# Reviewing a nanobody against the flagellar brake protein YcgR

A leucine on one strand of YcgR, the flagellar brake protein of Thauera aminoaromatica, offers a binder both a nonpolar side chain to lean on and a backbone open to hydrogen bonding. All structures and outcomes here are computed from models of the interface, not measured.

Target sequence: MAELSTPSPASPAPLDGGRGDELEKFTLRGARQILQLLQDLITHRGLITAHTGGGHSFMTAVLKVDEERGRVVLDPSPDPQANRRALAAPRLTCVTQLDGIRIQFPLVGLGEGQDKGRPALFAPLPAEMLRLQRREFYRLQVPLAHELSCLLKAEDLARKPVEVSARVIDIGAGGVAVVVPTGAAEFVIGGTLPACRLALPDGEPIELDLEVRNLNRQTQRNGTEQLRVGLRFAALPRAADTRIQRYIFKTERALNAKARGGL

Starting nanobody: DVQLVESGGGLVQAGGSLRLSCAASGFTFSTYAMYWGRQAPGKGREWVSGMSSGNGYEAYASSVKGRFTISRDNAKNTLYLQMNNLKPEDTALYYCAKQDYQLGYFSYWGQGTQVTVSS

Structure prediction before any mutation:
Amino acid sequence: MAELSTPSPASPAPLDGGRGDELEKFTLRGARQILQLLQDLITHRGLITAHTGGGHSFMTAVLKVDEERGRVVLDPSPDPQANRRALAAPRLTCVTQLDGIRIQFPLVGLGEGQDKGRPALFAPLPAEMLRLQRREFYRLQVPLAHELSCLLKAEDLARKPVEVSARVIDIGAGGVAVVVPTGAAEFVIGGTLPACRLALPDGEPIELDLEVRNLNRQTQRNGTEQLRVGLRFAALPRAADTRIQRYIFKTERALNAKARGGL
Amino acid sequence: DVQLVESGGGLVQAGGSLRLSCAASGFTFSTYAMYWGRQAPGKGREWVSGMSSGNGYEAYASSVKGRFTISRDNAKNTLYLQMNNLKPEDTALYYCAKQDYQLGYFSYWGQGTQVTVSS
Repeated sequence: MAELSTPSPASPAPLDGGRGDELEKFTLRGARQILQLLQDLITHRGLITAHTGGGHSFMTAVLKVDEERGRVVLDPSPDPQANRRALAAPRLTCVTQLDGIRIQFPLVGLGEGQDKGRPALFAPLPAEMLRLQRREFYRLQVPLAHELSCLLKAEDLARKPVEVSARVIDIGAGGVAVVVPTGAAEFVIGGTLPACRLALPDGEPIELDLEVRNLNRQTQRNGTEQLRVGLRFAALPRAADTRIQRYIFKTERALNAKARGGL
Repeated sequence: DVQLVESGGGLVQAGGSLRLSCAASGFTFSTYAMYWGRQAPGKGREWVSGMSSGNGYEAYASSVKGRFTISRDNAKNTLYLQMNNLKPEDTALYYCAKQDYQLGYFSYWGQGTQVTVSS
């Protein structure tokens, strides 16, 4: 099998919190594991969002894996400009789901060609794939009617303390995701927010320390920009964990009852 | 065409200092959070420090807090890492990274710069 030599890849870096990066333990680097996961994506006909940088992306799919040549074959975009951006990009960041599990992997060295007489995109097999499969990574989508909030103790642009009431959009055993208006406070991955207050419906707010794990910009339909902040519970007391798990369980039961026809 | 070019690494004695630079191009540097990471031989990649856009909220790994200082010059599109009181365990290939607000993580785009601290 011929393997292509690749330059130092630019890939999303896992955040390493000293005892090891949580994402690192979900990163597959074994050739057989990577091949199997790619084959699973083919079998389930998973649609992939391929990010080319600069805020551009296109939808694709893995059509096949050429094990002998060490390549993946991708479906080209019907938009020729998207294909040109993909071919010009130093890397493609591919994001998809498989049975609700987030899959992410880089492709470098993308080229164009033919597969069975049809246009196709080709790249060497990724050196790594991220597969987030754990119960502790489950996130309940918080119903809007619950209006869950988290009071964040953060800093503004001048490094002055500021309190921001942020709406909780999802919650799991290990953390929450919240939304804040752009500019309300400064955030950076790896930053800590001590003594924040999570408001659950069943009692007094929970005081907890949070760590920023991811930051996304979102534009609402009305054009308003907000920041989605993924937050990990740094040290969660047992009583607080119990209350969070109870909320998740009760809410899941209520949502499942509605889906089955609203008893 | 995002590019990040790290420089300023080298060989230094324990207790010494180095200042790393990261020249950025291909994006509006001043509106992105920026990061430093490192990878020691035989170990996984470790987050070292991050700085928000603008005047900058700074965050540090516990292993470097008080010794390393992150800074940025938005007029020069350059990120810095001042490393003081260096220890042999700081030996690593150092990378800077750019926040990706669509993916929610950061990405390394350069080759890195080697820092070697002798005892």

Numbering is sequential along each chain and follows no antibody scheme. That leucine is target Leu215, which the binder's CDR3 loop meets with Gln99, Tyr101 and Gly104. Binder Tyr35 covers target Val188 and Ile189, while CDR2 faces the target's charged Glu155, Arg159 and Glu186. Every swap is in the binder, and each candidate is compared with the current lead, initially the starting nanobody.

## Glycine 56 to aspartate

Once glycine 56 is changed to aspartate, the binder is predicted to grip far more loosely than the current lead. The backbone of this CDR2 glycine hydrogen-bonds to target Arg159, whereas the variant has no reliable pose. The turn may need glycine's flexibility.

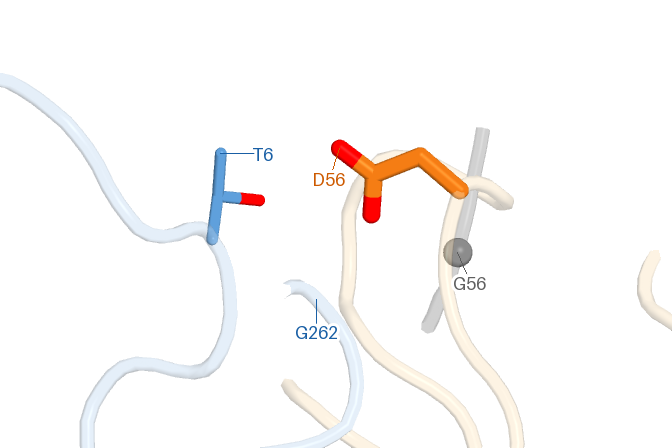
Glycine 56 to aspartate, overlaid near target Thr6 and Gly262, with the old residue gray, the new one orange and the target's residues blue. In every panel, a dashed line is a polar contact in that particular model; a bond that most other predictions lack is treated as absent in the text.

## Tyrosine 108 to leucine

Changing tyrosine 108 to leucine brings a large predicted loss in complex formation. This CDR3 tyrosine only grazes target Ala10, Ser11 and Ala13, yet with leucine the binder cannot be placed confidently. Such light contacts do not explain the loss.

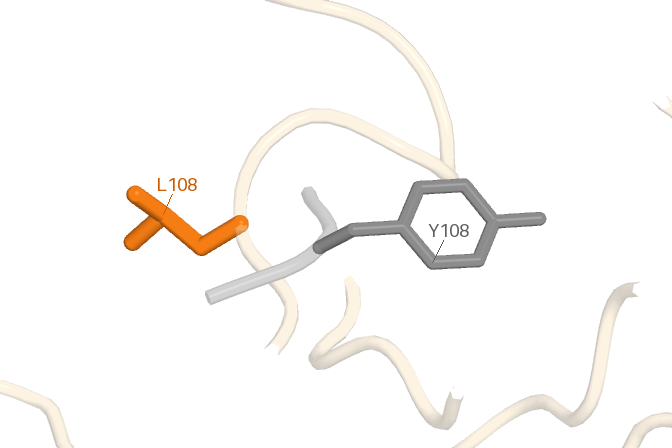
Tyrosine 108 to leucine, overlaid, with no target residue near enough to draw.

## Asparagine 55 to glutamate

For asparagine 55 to glutamate, predicted affinity stays level with the current lead. The CDR2 asparagine brushes target Leu157 and Arg159, and glutamate finds no lasting partner. The pose shifts, trading some contacts for others, and the swap is not kept.

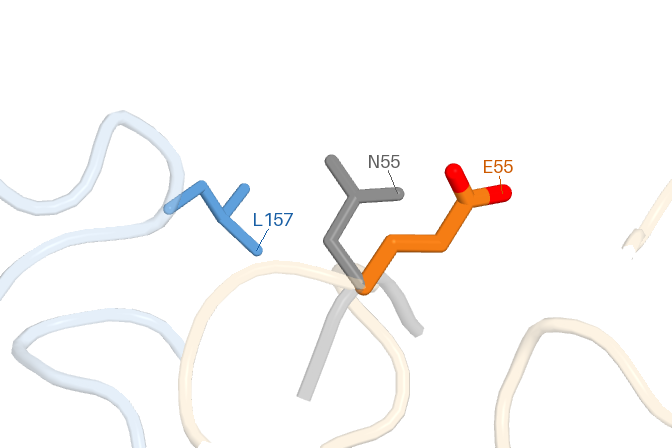
Asparagine 55 to glutamate beside target Leu157.

## Methionine 51 to isoleucine

With methionine 51 changed to isoleucine, the binder is expected to hold more tightly, and this candidate becomes the current lead. Both CDR2 residues make only glancing contact with target Val188, so direct contacts do not explain the gain. The pose shifts, and the branched side chain may support the loop differently.

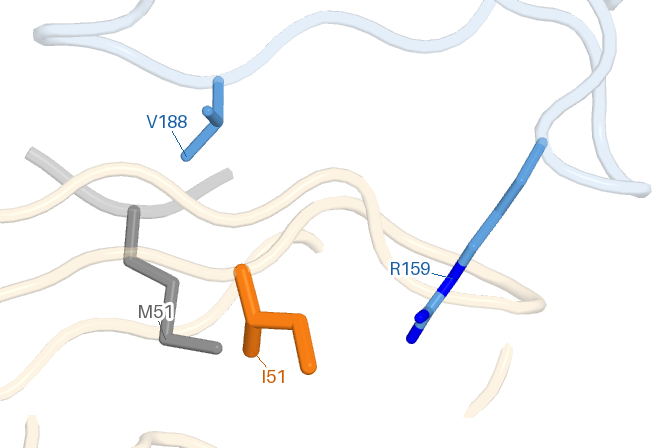
Methionine 51 to isoleucine near target Arg159 and Val188.

## Tyrosine 57 to glycine

Changing tyrosine 57 to glycine makes no real difference to modelled complex formation, and the lead stands. The CDR2 tyrosine rests on target Val188 and Gly191 and hydrogen-bonds to the backbone of Thr192. Glycine only skims the surface, but new contacts elsewhere, including binder Ala59 against target Gly190, may compensate.

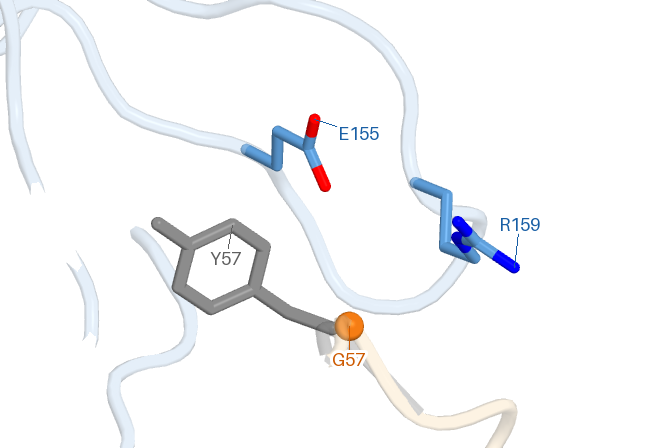
Tyrosine 57 to glycine, overlaid near target Glu155 and Arg159.

## Tyrosine 101 to glutamine

For tyrosine 101 to glutamine, predicted affinity falls far below the current lead. This CDR3 ring lies against target Leu215, Arg217 and Leu227, while its backbone pairs with that of Arg217. No dependable pose emerges with glutamine, probably because a flexible polar side chain cannot replace that broad packing surface.

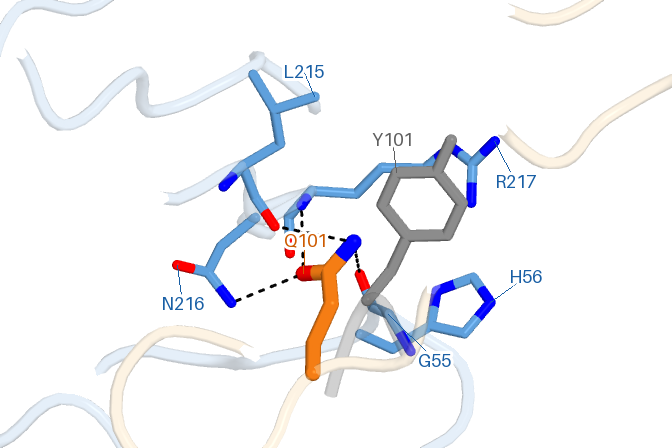
Tyrosine 101 to glutamine, overlaid near target Leu215, Asn216 and Arg217.

## Tyrosine 57 to serine

Once tyrosine 57 is changed to serine, the binder is predicted to grip more tightly, and the swap is carried forward. Serine exchanges the tyrosine's contacts for a hydrogen bond to target Glu155. In the shifted pose, binder Asn55 pairs backbones with target Leu157 and lies against Arg159. Since glycine only breaks even here, the hydroxyl plausibly adds something beyond the removal of bulk.

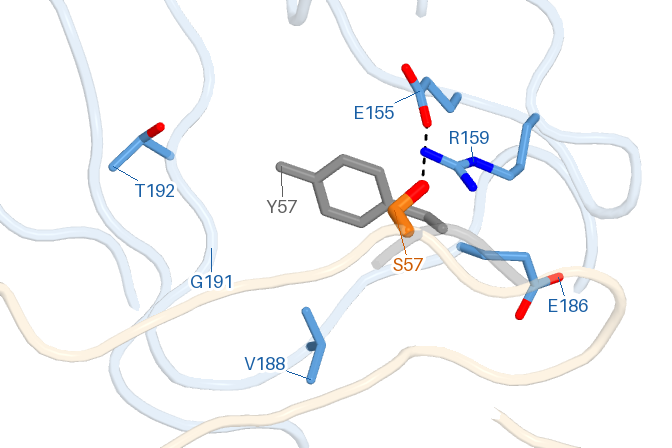
Tyrosine 57 to serine among target Glu155, Glu186, Val188 and Thr192.

## Tyrosine 35 to valine, aspartate 100 to leucine, glutamine 102 to threonine

Together, these swaps bring a large predicted loss in complex formation. In the lead, Tyr35 of CDR1 covers target Val188 and Ile189 and hydrogen-bonds to the latter's backbone. In CDR3, Asp100 grazes target Leu215, and the Gln102 backbone bonds to target Asn216. The variant has no trustworthy pose. Losing the aromatic cover is a plausible cause, but no swap is tested alone.

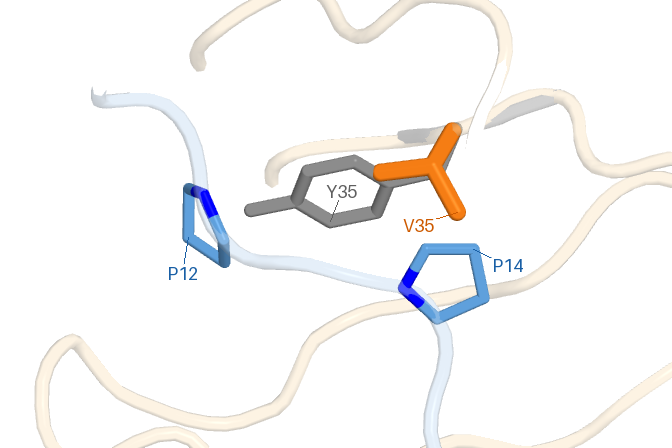
Tyrosine 35 to valine, overlaid near target Pro12 and Pro14.

## Serine 57 to tyrosine, glutamate 58 to tyrosine, glutamine 102 to methionine

Predicted affinity for this combination declines from the current lead. Binder Tyr57 spreads over target Glu155, Glu186, Phe187, Val188 and Gly191 but lacks serine's hydrogen bond to Glu155. Binder Tyr58 leans on target Arg159 where glutamate forms a salt bridge, and Met102 retains the backbone bond to target Asn216. Added packing seems a poor substitute for polar pairing on this charged patch, though the swaps cannot be separated.

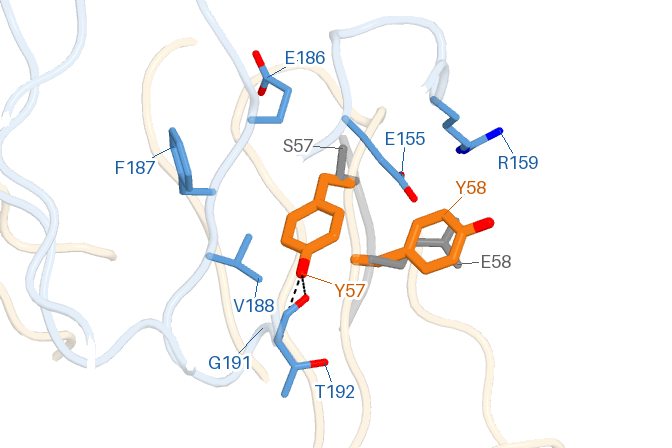
Serine 57 to tyrosine and glutamate 58 to tyrosine, overlaid near target Glu155, Arg159, Glu186 and Val188.

## Threonine 31 to serine, asparagine 55 to glycine, glutamine 102 to glutamate

With these swaps made, the binder is expected to hold more tightly, and all three pass into the current lead. In CDR1, Ser31 makes a backbone hydrogen bond to target Arg217, which threonine only brushes in the preceding lead. Binder Glu102 keeps the backbone bond to target Asn216 and adds packing and a hydrogen bond with His51.

Binder Gly55 gives up asparagine's backbone pairing with target Leu157 for backbone bonds to Arg159 and Glu186. Binder Ser52, Gly54 and Gly56 also gain bonds to Glu186 as Ser53 loses its own, suggesting that a more flexible turn wraps around the carboxylate. The credit belongs to the set.

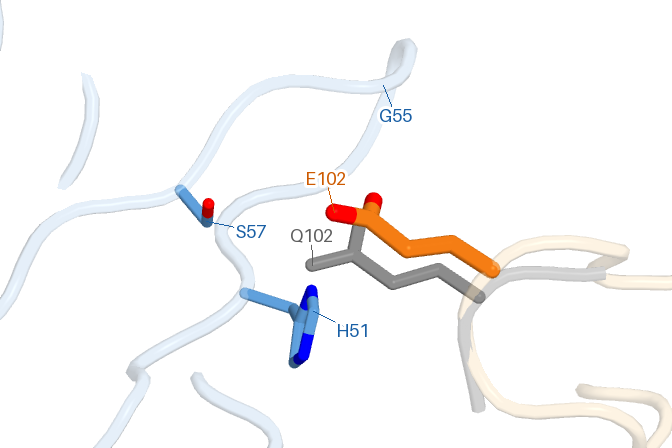
Glutamine 102 to glutamate, overlaid near target His51, Gly55 and Ser57.

## Glycine 55 to arginine

Changing glycine 55 to arginine leaves predicted complex formation about the same, so glycine stays. Arginine makes the same backbone bonds to target Arg159 and Glu186, which suggests that this arrangement depends on the main chain and does not require glycine at position 55.

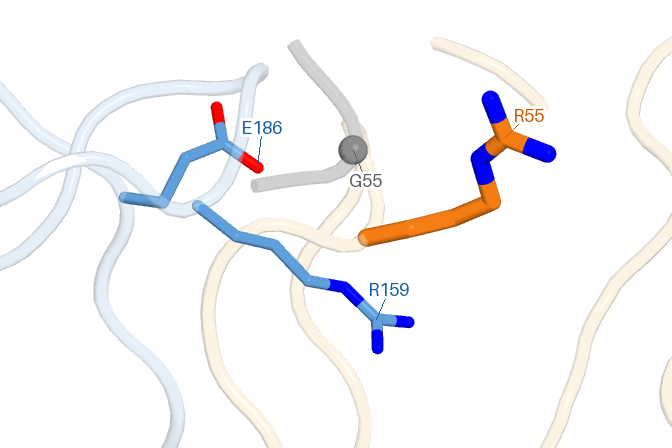
Glycine 55 to arginine beside target Arg159 and Glu186.

## Serine 31 to threonine, isoleucine 51 to tryptophan, glutamate 102 to glutamine

Computed affinity for this candidate drops far below the current lead. In the lead, Ser31 bonds to target Arg217, Ile51 grazes target Val188 and Glu102 engages target His51, whereas the variant cannot be placed reliably. Thr31 and Gln102 both occur in earlier leads, so suspicion falls on the bulky tryptophan, although its effect is not isolated.

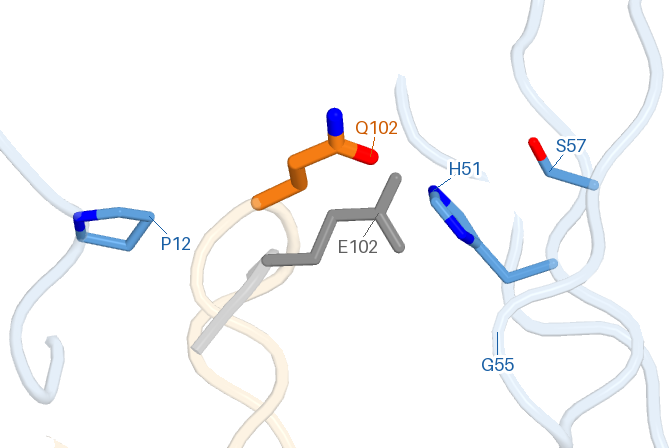
Glutamate 102 to glutamine near target Pro12, His51, Gly55 and Ser57.

## Serine 52 to lysine, glycine 56 to methionine, serine 107 to isoleucine

Once these swaps are made, the binder is predicted to grip far more loosely. In the lead, Ser52 and Gly56 both hydrogen-bond to target Glu186. Lysine instead bonds to that residue's backbone and forms a salt bridge with target Glu155, while methionine rests on Arg159. In CDR3, Ile107 reaches target Gln33 and Gln36, where serine has no steady partner.

The pose shifts, and binder Ser31, Gly54 and Gly55 each lose a backbone bond. Larger side chains may disrupt the CDR2 turn at a cost that the new contacts cannot repay.

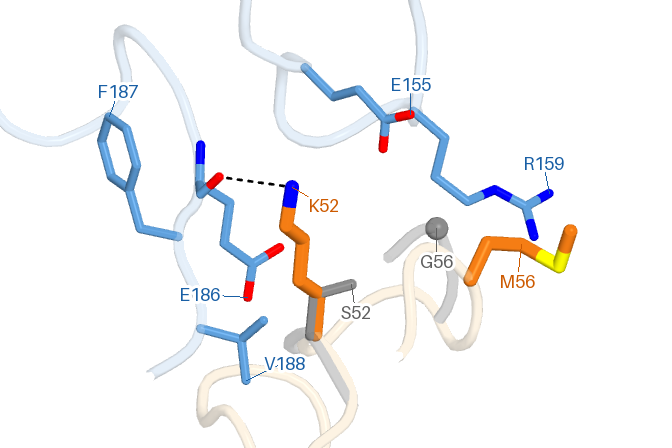
Serine 52 to lysine and glycine 56 to methionine, overlaid near target Glu155, Arg159 and Glu186.

## Phenylalanine 106 to valine

Changing phenylalanine 106 to valine makes no appreciable difference to predicted complex formation, and the swap is not kept. The CDR3 ring sits against target Ile189, which valine scarcely reaches. In the shifted pose, binder Glu102 leaves target His51, but new contacts, such as binder Gln39 with target Ala2 and Leu4, may offset the losses.

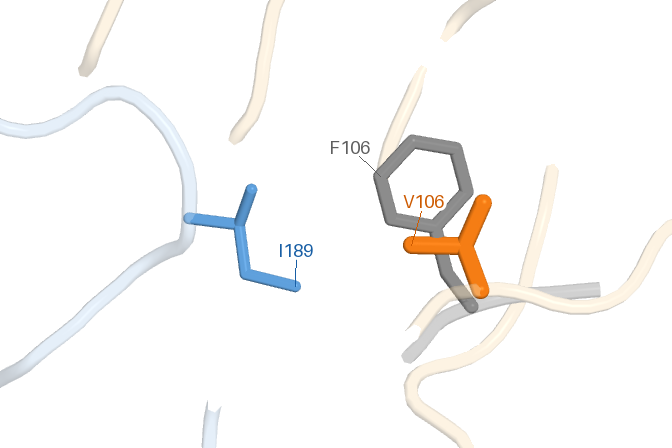
Phenylalanine 106 to valine, overlaid beside target Ile189.

## The resulting design and what YcgR wants

The best design overall carries threonine 31 to serine, methionine 51 to isoleucine, asparagine 55 to glycine, tyrosine 57 to serine and glutamine 102 to glutamate. Its interface is confidently modelled, and its predicted binding is far better than that of the starting nanobody.

Final sequence: DVQLVESGGGLVQAGGSLRLSCAASGFTFSSYAMYWGRQAPGKGREWVSGISSGGGSEAYASSVKGRFTISRDNAKNTLYLQMNNLKPEDTALYYCAKQDYELGYFSYWGQGTQVTVSS

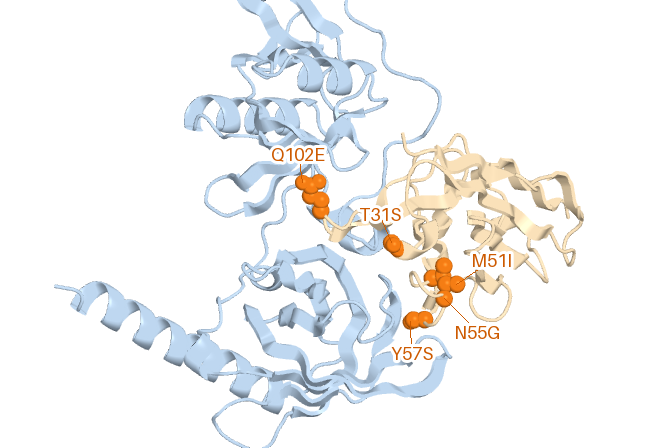
The whole complex, with the target pale blue, the binder pale orange and the side chains that differ from the start as orange spheres.

The predictions favor a CDR3 that hydrogen-bonds along target Leu215 to Arg217, with the aromatic Tyr101 covering that stretch and the nonpolar Leu103 against target His51, Thr93 and Val95. Glutamate suits binder position 102, although candidates that lose its bond to His51 can fare about as well. Binder Tyr35 over target Val188 and Ile189 is worth keeping, on the evidence of one combined change. Binder Ile51 and Tyr108 are also favored, for reasons their contacts leave unclear.

In CDR2, the predictions favor small residues around target Glu186, notably Ser52 and Gly56, along with Ser57 for target Glu155 and the acidic Glu58 for target Arg159. Binder positions 55 and 106 tolerate the alternatives tried. The models argue against aspartate at 56 and against giving up the rings at 101 or 108. With less certainty, since those swaps come in groups, they also disfavor tryptophan at 51 and bulky side chains at 52 and 56.